# Designing a minibinder against a VapC family toxin

The target is a type II toxin-antitoxin system VapC family toxin from Spirosomataceae.

Target sequence: MGKAYLIDTSAYSKYLSGLLLPDKLDLMAETVEMNPIISVITRIELLSWVAVVKEVEASVREFITVSSVLSLDEPVILQTIRLRRQYRSVKLPDAIIAATALVYDFTLLPTNDSDFQKIDGLNYQSLSK

Starting binder sequence: SEYDKMTLKELAEKKIKTKENVNIILLFAVENYTKEEIREVFKKAVKENVNKEDAIFFSILIGYLLLALRDDKELSEKVEAILEIFQERI

A model of the two together, with the target as the first chain:
Amino acid sequence: MGKAYLIDTSAYSKYLSGLLLPDKLDLMAETVEMNPIISVITRIELLSWVAVVKEVEASVREFITVSSVLSLDEPVILQTIRLRRQYRSVKLPDAIIAATALVYDFTLLPTNDSDFQKIDGLNYQSLSK
Amino acid sequence: SEYDKMTLKELAEKKIKTKENVNIILLFAVENYTKEEIREVFKKAVKENVNKEDAIFFSILIGYLLLALRDDKELSEKVEAILEIFQERI
Repeated sequence: MGKAYLIDTSAYSKYLSGLLLPDKLDLMAETVEMNPIISVITRIELLSWVAVVKEVEASVREFITVSSVLSLDEPVILQTIRLRRQYRSVKLPDAIIAATALVYDFTLLPTNDSDFQKIDGLNYQSLSK
Repeated sequence: SEYDKMTLKELAEKKIKTKENVNIILLFAVENYTKEEIREVFKKAVKENVNKEDAIFFSILIGYLLLALRDDKELSEKVEAILEIFQERI
């Protein structure tokens, strides 16, 4: 009903690691308890990573199951190409995540502001600070 | 911070006994000490102070710290070394 958020991989990981300040923790808790929205990049990153820490696999799979996972469709691909041409330092996974947020007009929840703050038109709510 | 004035041994012995703030403390440790220093000190501290149930809980928290740091190879390798120590207690 309110603002729609796209949860970045770093946002999810920092939420569960206990590193968020109280007001950011409350925001993430509300966002995760609603129908959370993630990029297919975040699904890939989370499922690739669980091999390192088996104790978290059930939790990660449940989060993905309850999330809306947005695919890398043609609009997102084209936006990713535009971002990579304009912002040459943005790594491909971050460009796809930013492009997804732009295409769907979502507010990105990142913890690495420097990767995203230079992207014109991108709405984001920093979870750092 | 208060951590700037503590030795690594003090951090490991005094601060990893509680579930609160463990990842903040680990982040400070990996930013300021070598992998070898961390392994030597934390192996002893975990063996002496962390039981099996707590080792599972800490492994979950440290696992998410490792995920949060995945793009920084040096820091993530140090966190992984600590995670392995906790996992060995399971």

Every structure and binding outcome here is computed, and none has been measured in an experiment.

## The fourth helix and the target's helical face

Q: What happens when L67F puts an aromatic ring on the binder's fourth helix?

A: Predicted binding stays about the same. Leucine rests against target S13 and W49, and phenylalanine also reaches Y12, L16, L46, V56 and V60. Losses elsewhere, including binder R70's salt bridge to target E45, may offset that reach. The starting design remains the baseline, the best design so far.

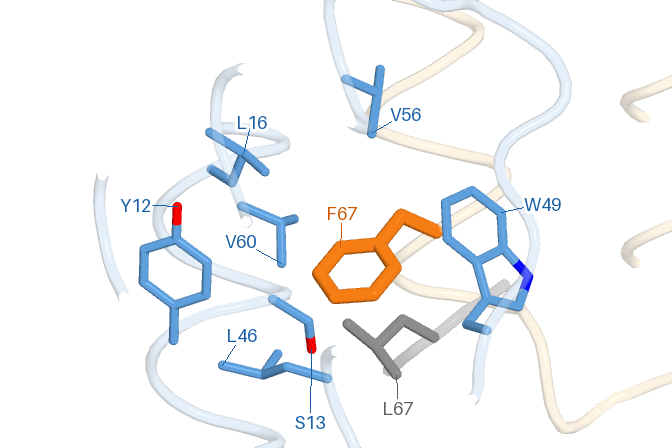
L67F, with the old side chain gray, the new one orange, and target Y12, S13, L16, L46, W49, V56 and V60 blue. The close-ups each come from a single predicted structure, whose polar contacts are dashed; the text follows the consensus of the predictions, so the two can differ.

Q: How does the neighboring edit A68V fare?

A: Computed binding goes down sharply. Alanine sits against target S13, whereas the valine variant cannot be reliably placed on the target. The space may be too tight for a branched side chain.

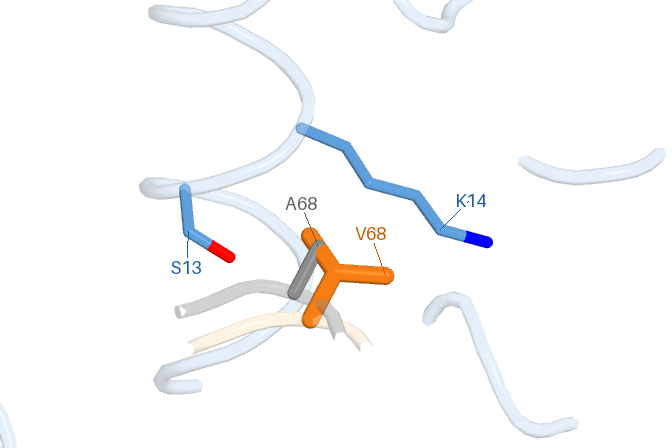
A68V beside target S13 and K14.

Q: What does I56K do, earlier in the same helix?

A: It brings a large predicted gain. Isoleucine has no consistent partner, but lysine forms a salt bridge with target E55. A long, positive side chain plausibly suits this acidic spot. I56K joins the baseline.

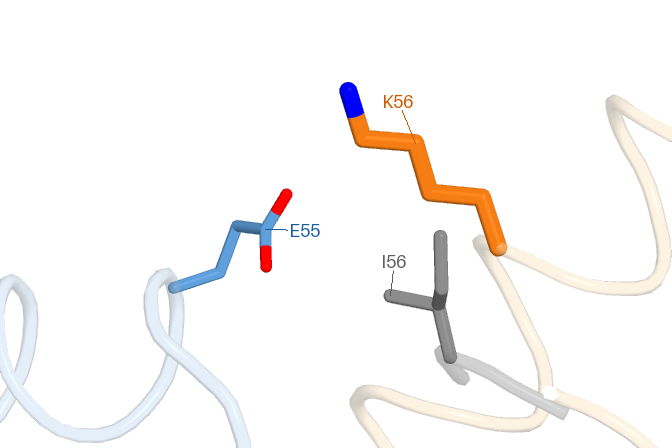
I56K beside target E55.

Q: And S59E, a turn farther along?

A: Predicted affinity holds about level, so the baseline stands. Serine only grazes target V53. Glutamate settles against it but brings negative charge near target E55, and binder N21 loses a hydrogen bond to the target S17 backbone. These effects may cancel.

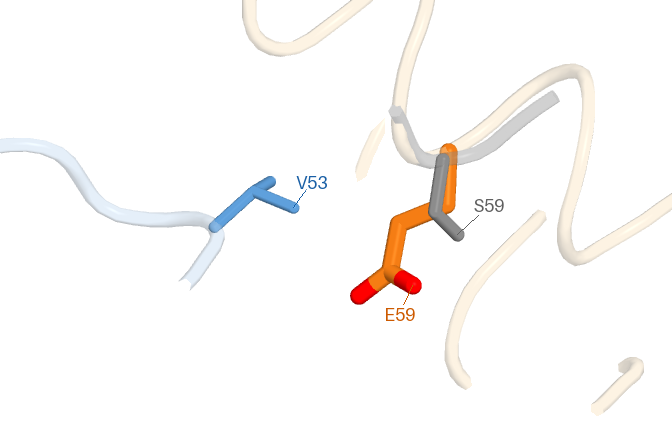
S59E beside target V53.

Q: What follows from K56I+A81M, which restores isoleucine and alters the fifth helix?

A: The pair is predicted to bind worse. The salt bridge to target E55 disappears, and neither alanine nor methionine at binder position 81 steadily meets the target. This fits the earlier benefit of lysine, though A81M's own effect is unknown.

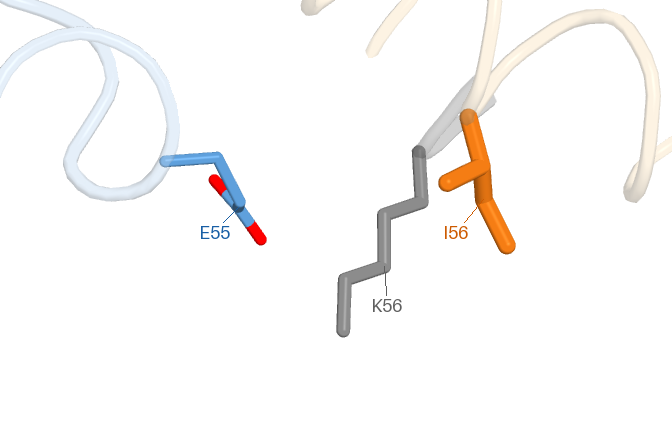
K56I beside target E55.

## Around target S17 and the adjoining loop

Q: How does the binder respond to N23H+Y64W, on its second and fourth helices?

A: Predicted affinity falls steeply. In the baseline, binder N23 hydrogen-bonds to the target S17 backbone, while binder Y64 lies against target L16, S17 and V56 and hydrogen-bonds to S59. The variant has no dependable bound arrangement. Either larger side chain could crowd the site, but this trial cannot separate them.

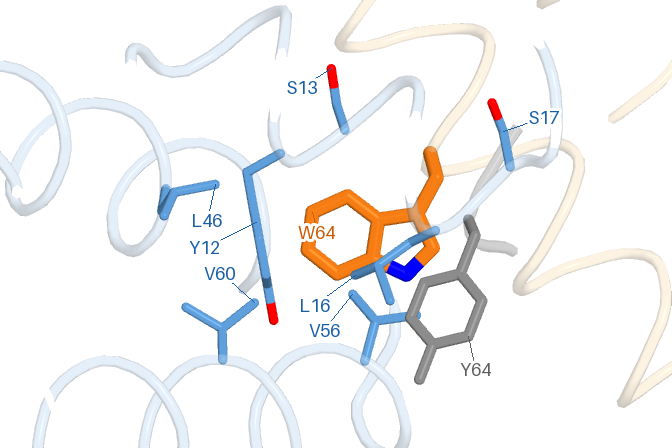
Y64W among target Y12, S13, L16, S17, L46, V56 and V60.

Q: What about I24W+Y64K, on those same helices?

A: This pair is predicted to bind better. Where isoleucine skims the target loop, tryptophan lies against L19 and L20 and hydrogen-bonds to the G18 backbone, as its broad ring and NH group allow. Lysine keeps contact with target L16 and V56, gives up S59, and has a backbone hydrogen bond with S17. Neither edit can take sole credit, and both enter the baseline.

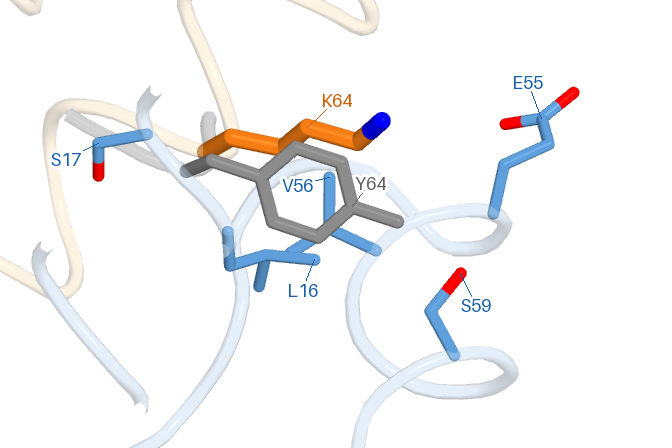
Y64K among target L16, S17, E55, V56 and S59.

Q: What is the effect of L65T, a smaller and more polar side chain?

A: It gives a predicted loss. Both residues only brush target S17 and L19, so the contacts do not explain the result.

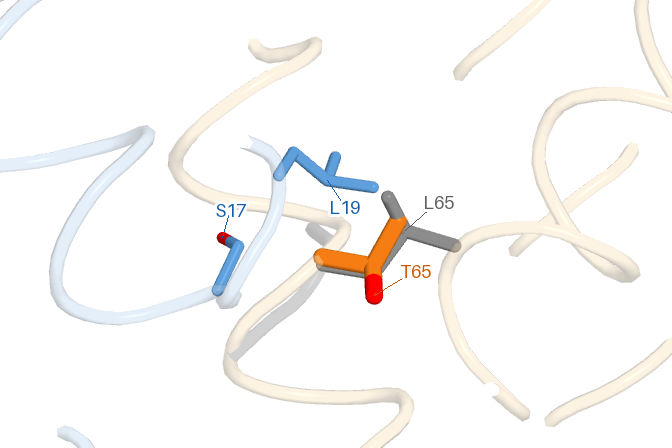
L65T beside target S17 and L19.

## Around target W49 and E55

Q: How does shifting a side chain's branch point with L66I play out?

A: Computed binding goes down. Isoleucine keeps leucine's contact with target V52 and adds W49, but binder L67 loses touch with target Y12. The new contact may come at the expense of a neighbor's fit.

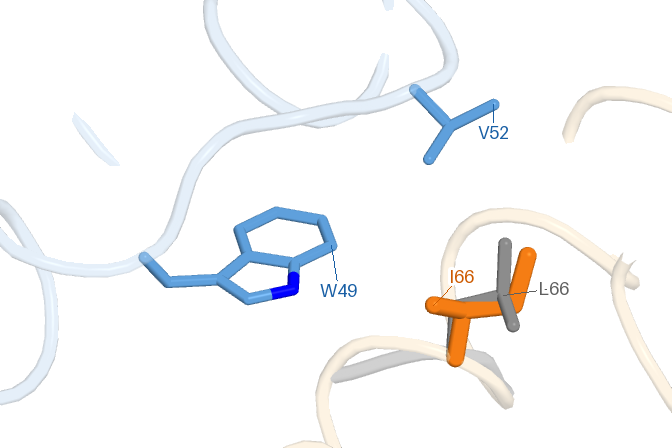
L66I beside target W49 and V52.

Q: What does L67F do on the present baseline?

A: It makes a poorer predicted binder. Leucine now already reaches target Y12, S13, L46 and W49, and phenylalanine adds L16 and V60. Wider contact helps on neither baseline, suggesting that leucine fills this hydrophobic patch adequately.

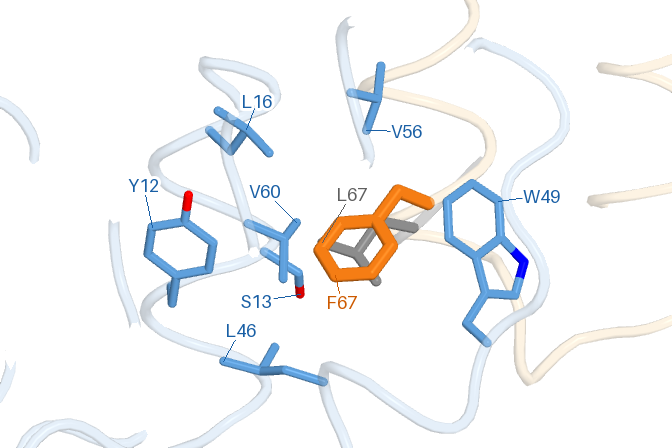
L67F among target Y12, S13, L16, L46, W49, V56 and V60.

Q: What if R70L removes a charge from the binder's loop?

A: Predicted affinity falls. Either side chain leans on target W49, but with leucine, binder L66 loses target V52 and binder L67 loses target Y12. Arginine may help keep the adjoining helix seated.

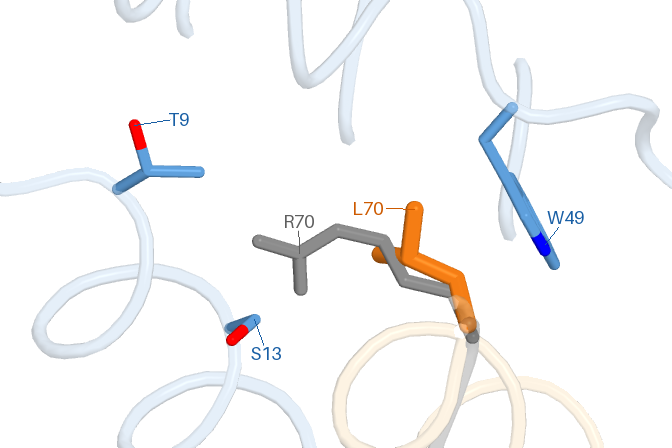
R70L near target T9, S13 and W49.

Q: Where does I60L leave the design?

A: Computed binding is essentially unchanged, and the baseline keeps isoleucine. Both isomers rest against target E55, so their branching seems to matter little here.

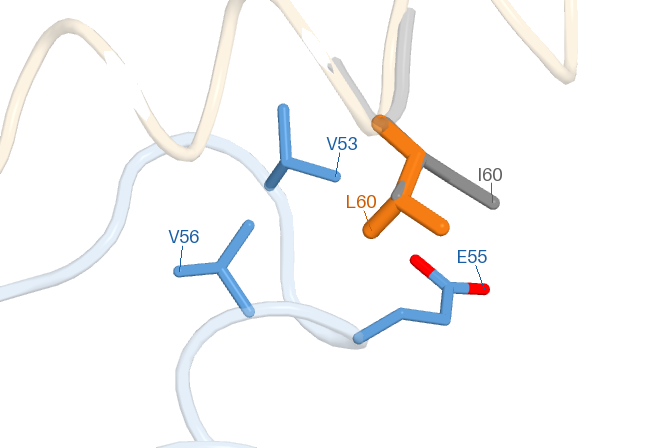
I60L near target V53, E55 and V56.

## The target loops around L19 and V52

Q: What comes of placing an amide at binder position 65 with L65Q?

A: The result is a large predicted loss. Glutamine, like leucine, hardly meets target S17 and L19, yet binder W24 loses its hold on target G18, L19 and L20. Taken with L65T, this suggests that a hydrophobic residue here supports the surrounding binder structure.

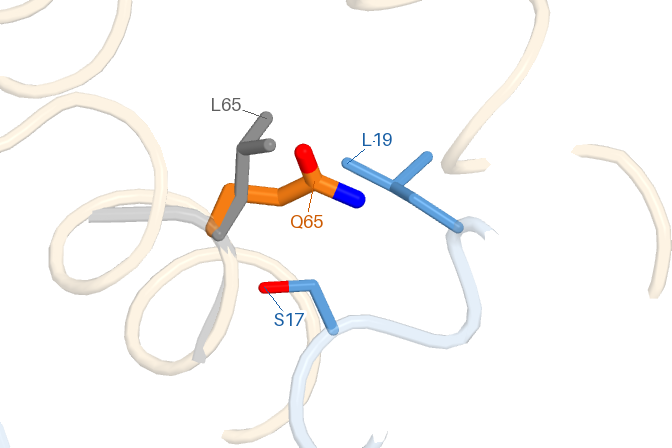
L65Q beside target S17 and L19.

Q: How does K64Q+A68G compare with the baseline?

A: It is predicted to bind far worse. Glutamine retains lysine's contacts with target L16 and S17 but loses V56. Glycine trades alanine's contact with target S13 for a backbone hydrogen bond to S17. Binder L65 gains target L19, while binder L67 loses target L46. Reduced packing or a helix loosened by glycine could contribute, but neither edit is tested alone.

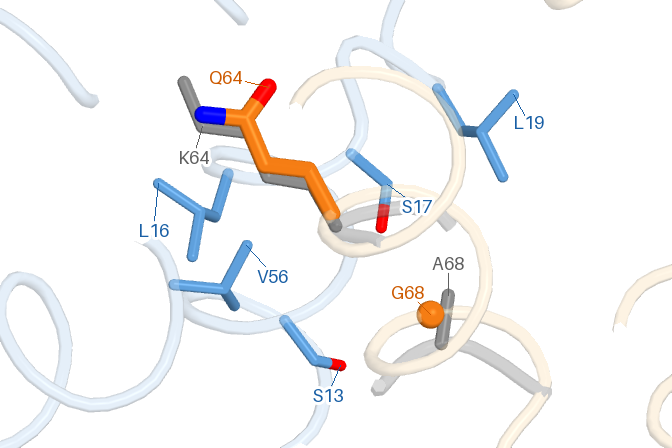
K64Q+A68G among target S13, L16, S17, L19 and V56.

Q: What does neutralizing a fifth-helix charge with E80N do?

A: Predicted affinity scarcely moves, and the edit is not kept. Both side chains only skim target V52, consistent with a peripheral position.

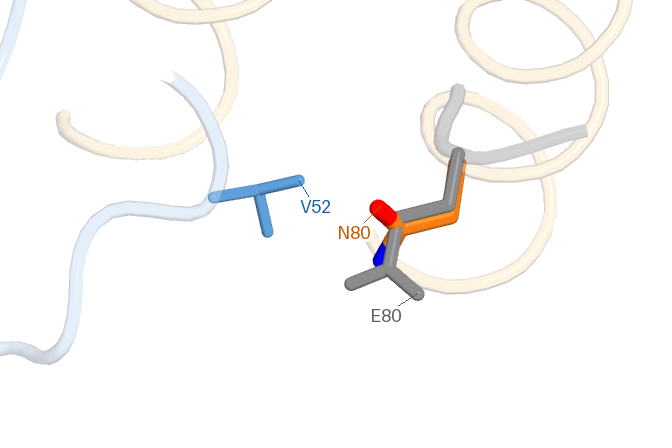
E80N beside target V52.

Q: What happens when W24Q+L67F removes one aromatic side chain and adds another?

A: Computed binding drops a long way. Glutamine merely grazes target G18, L19 and L20, without tryptophan's hydrogen bond or packing, while phenylalanine again adds target L16 and V60. Because L67F alone costs less on this baseline, losing tryptophan probably deepens the loss.

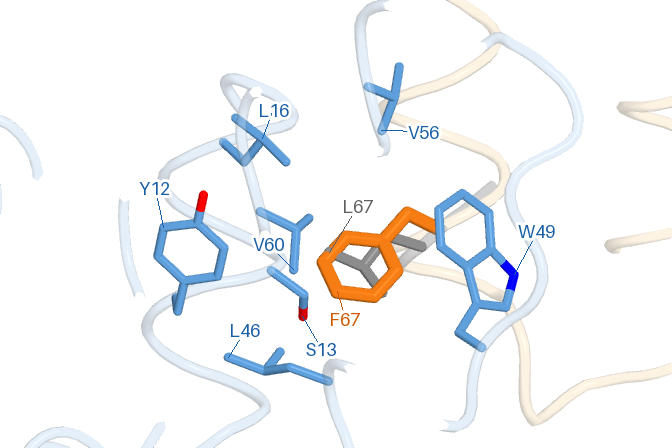
L67F among target Y12, S13, L16, L46, W49, V56 and V60.

Q: And if N23D+L66R introduces a negative and a positive charge?

A: The variant is a much poorer predicted binder. Its placement is too uncertain to show what becomes of binder N23's hydrogen bond to target S17, or binder L66's contact with target V52. Aspartate lacks asparagine's hydrogen-bond donor, and arginine puts charge beside a nonpolar partner, so either could be responsible.

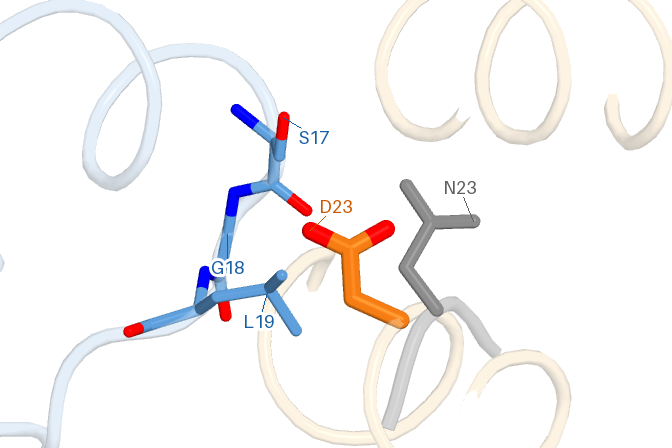
N23D, laid onto the earlier design's pose, beside target S17, G18 and L19.

## The interface as a whole

The best design overall carries I24W+I56K+Y64K. It is predicted to bind far better than the start, with a confidently modeled interface.

Final binder sequence: SEYDKMTLKELAEKKIKTKENVNWILLFAVENYTKEEIREVFKKAVKENVNKEDAKFFSILIGKLLLALRDDKELSEKVEAILEIFQERI

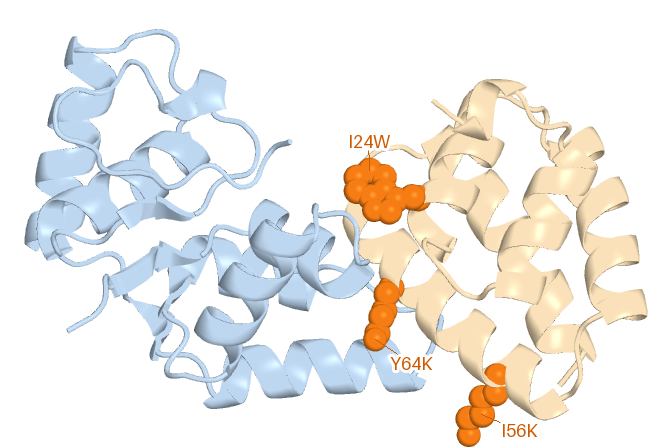
The final complex, with the target pale blue, the binder pale orange, and the side chains changed by I24W+I56K+Y64K as orange spheres.

Along target S17 to L20, the predictions favor backbone hydrogen bonding and a broad aromatic surface, supplied by binder N23 and W24. Binder K64 meets target L16, S17 and V56, although its predicted gain is seen only together with W24. Lysine at binder position 56 gives the clearest predicted gain from a single edit, probably by complementing target E55, though that salt bridge is not among the final design's steady contacts.

Around target Y12, S13, L46, W49 and V52, the predictions favor leucines at binder positions 66 and 67, a small alanine at 68 and arginine at 70. Binder position 60 accepts isoleucine or leucine against target E55, and binder L83, never edited, covers target V52 and V53.

The predictions argue against polar residues at binder position 65, added bulk at 67 or 68, isoleucine at 66 and leucine at 70. Replacing binder N23 also looks risky, though that evidence comes only from paired edits. Overall, they favor side chains that preserve their neighbors' fit over those that simply touch more of the target.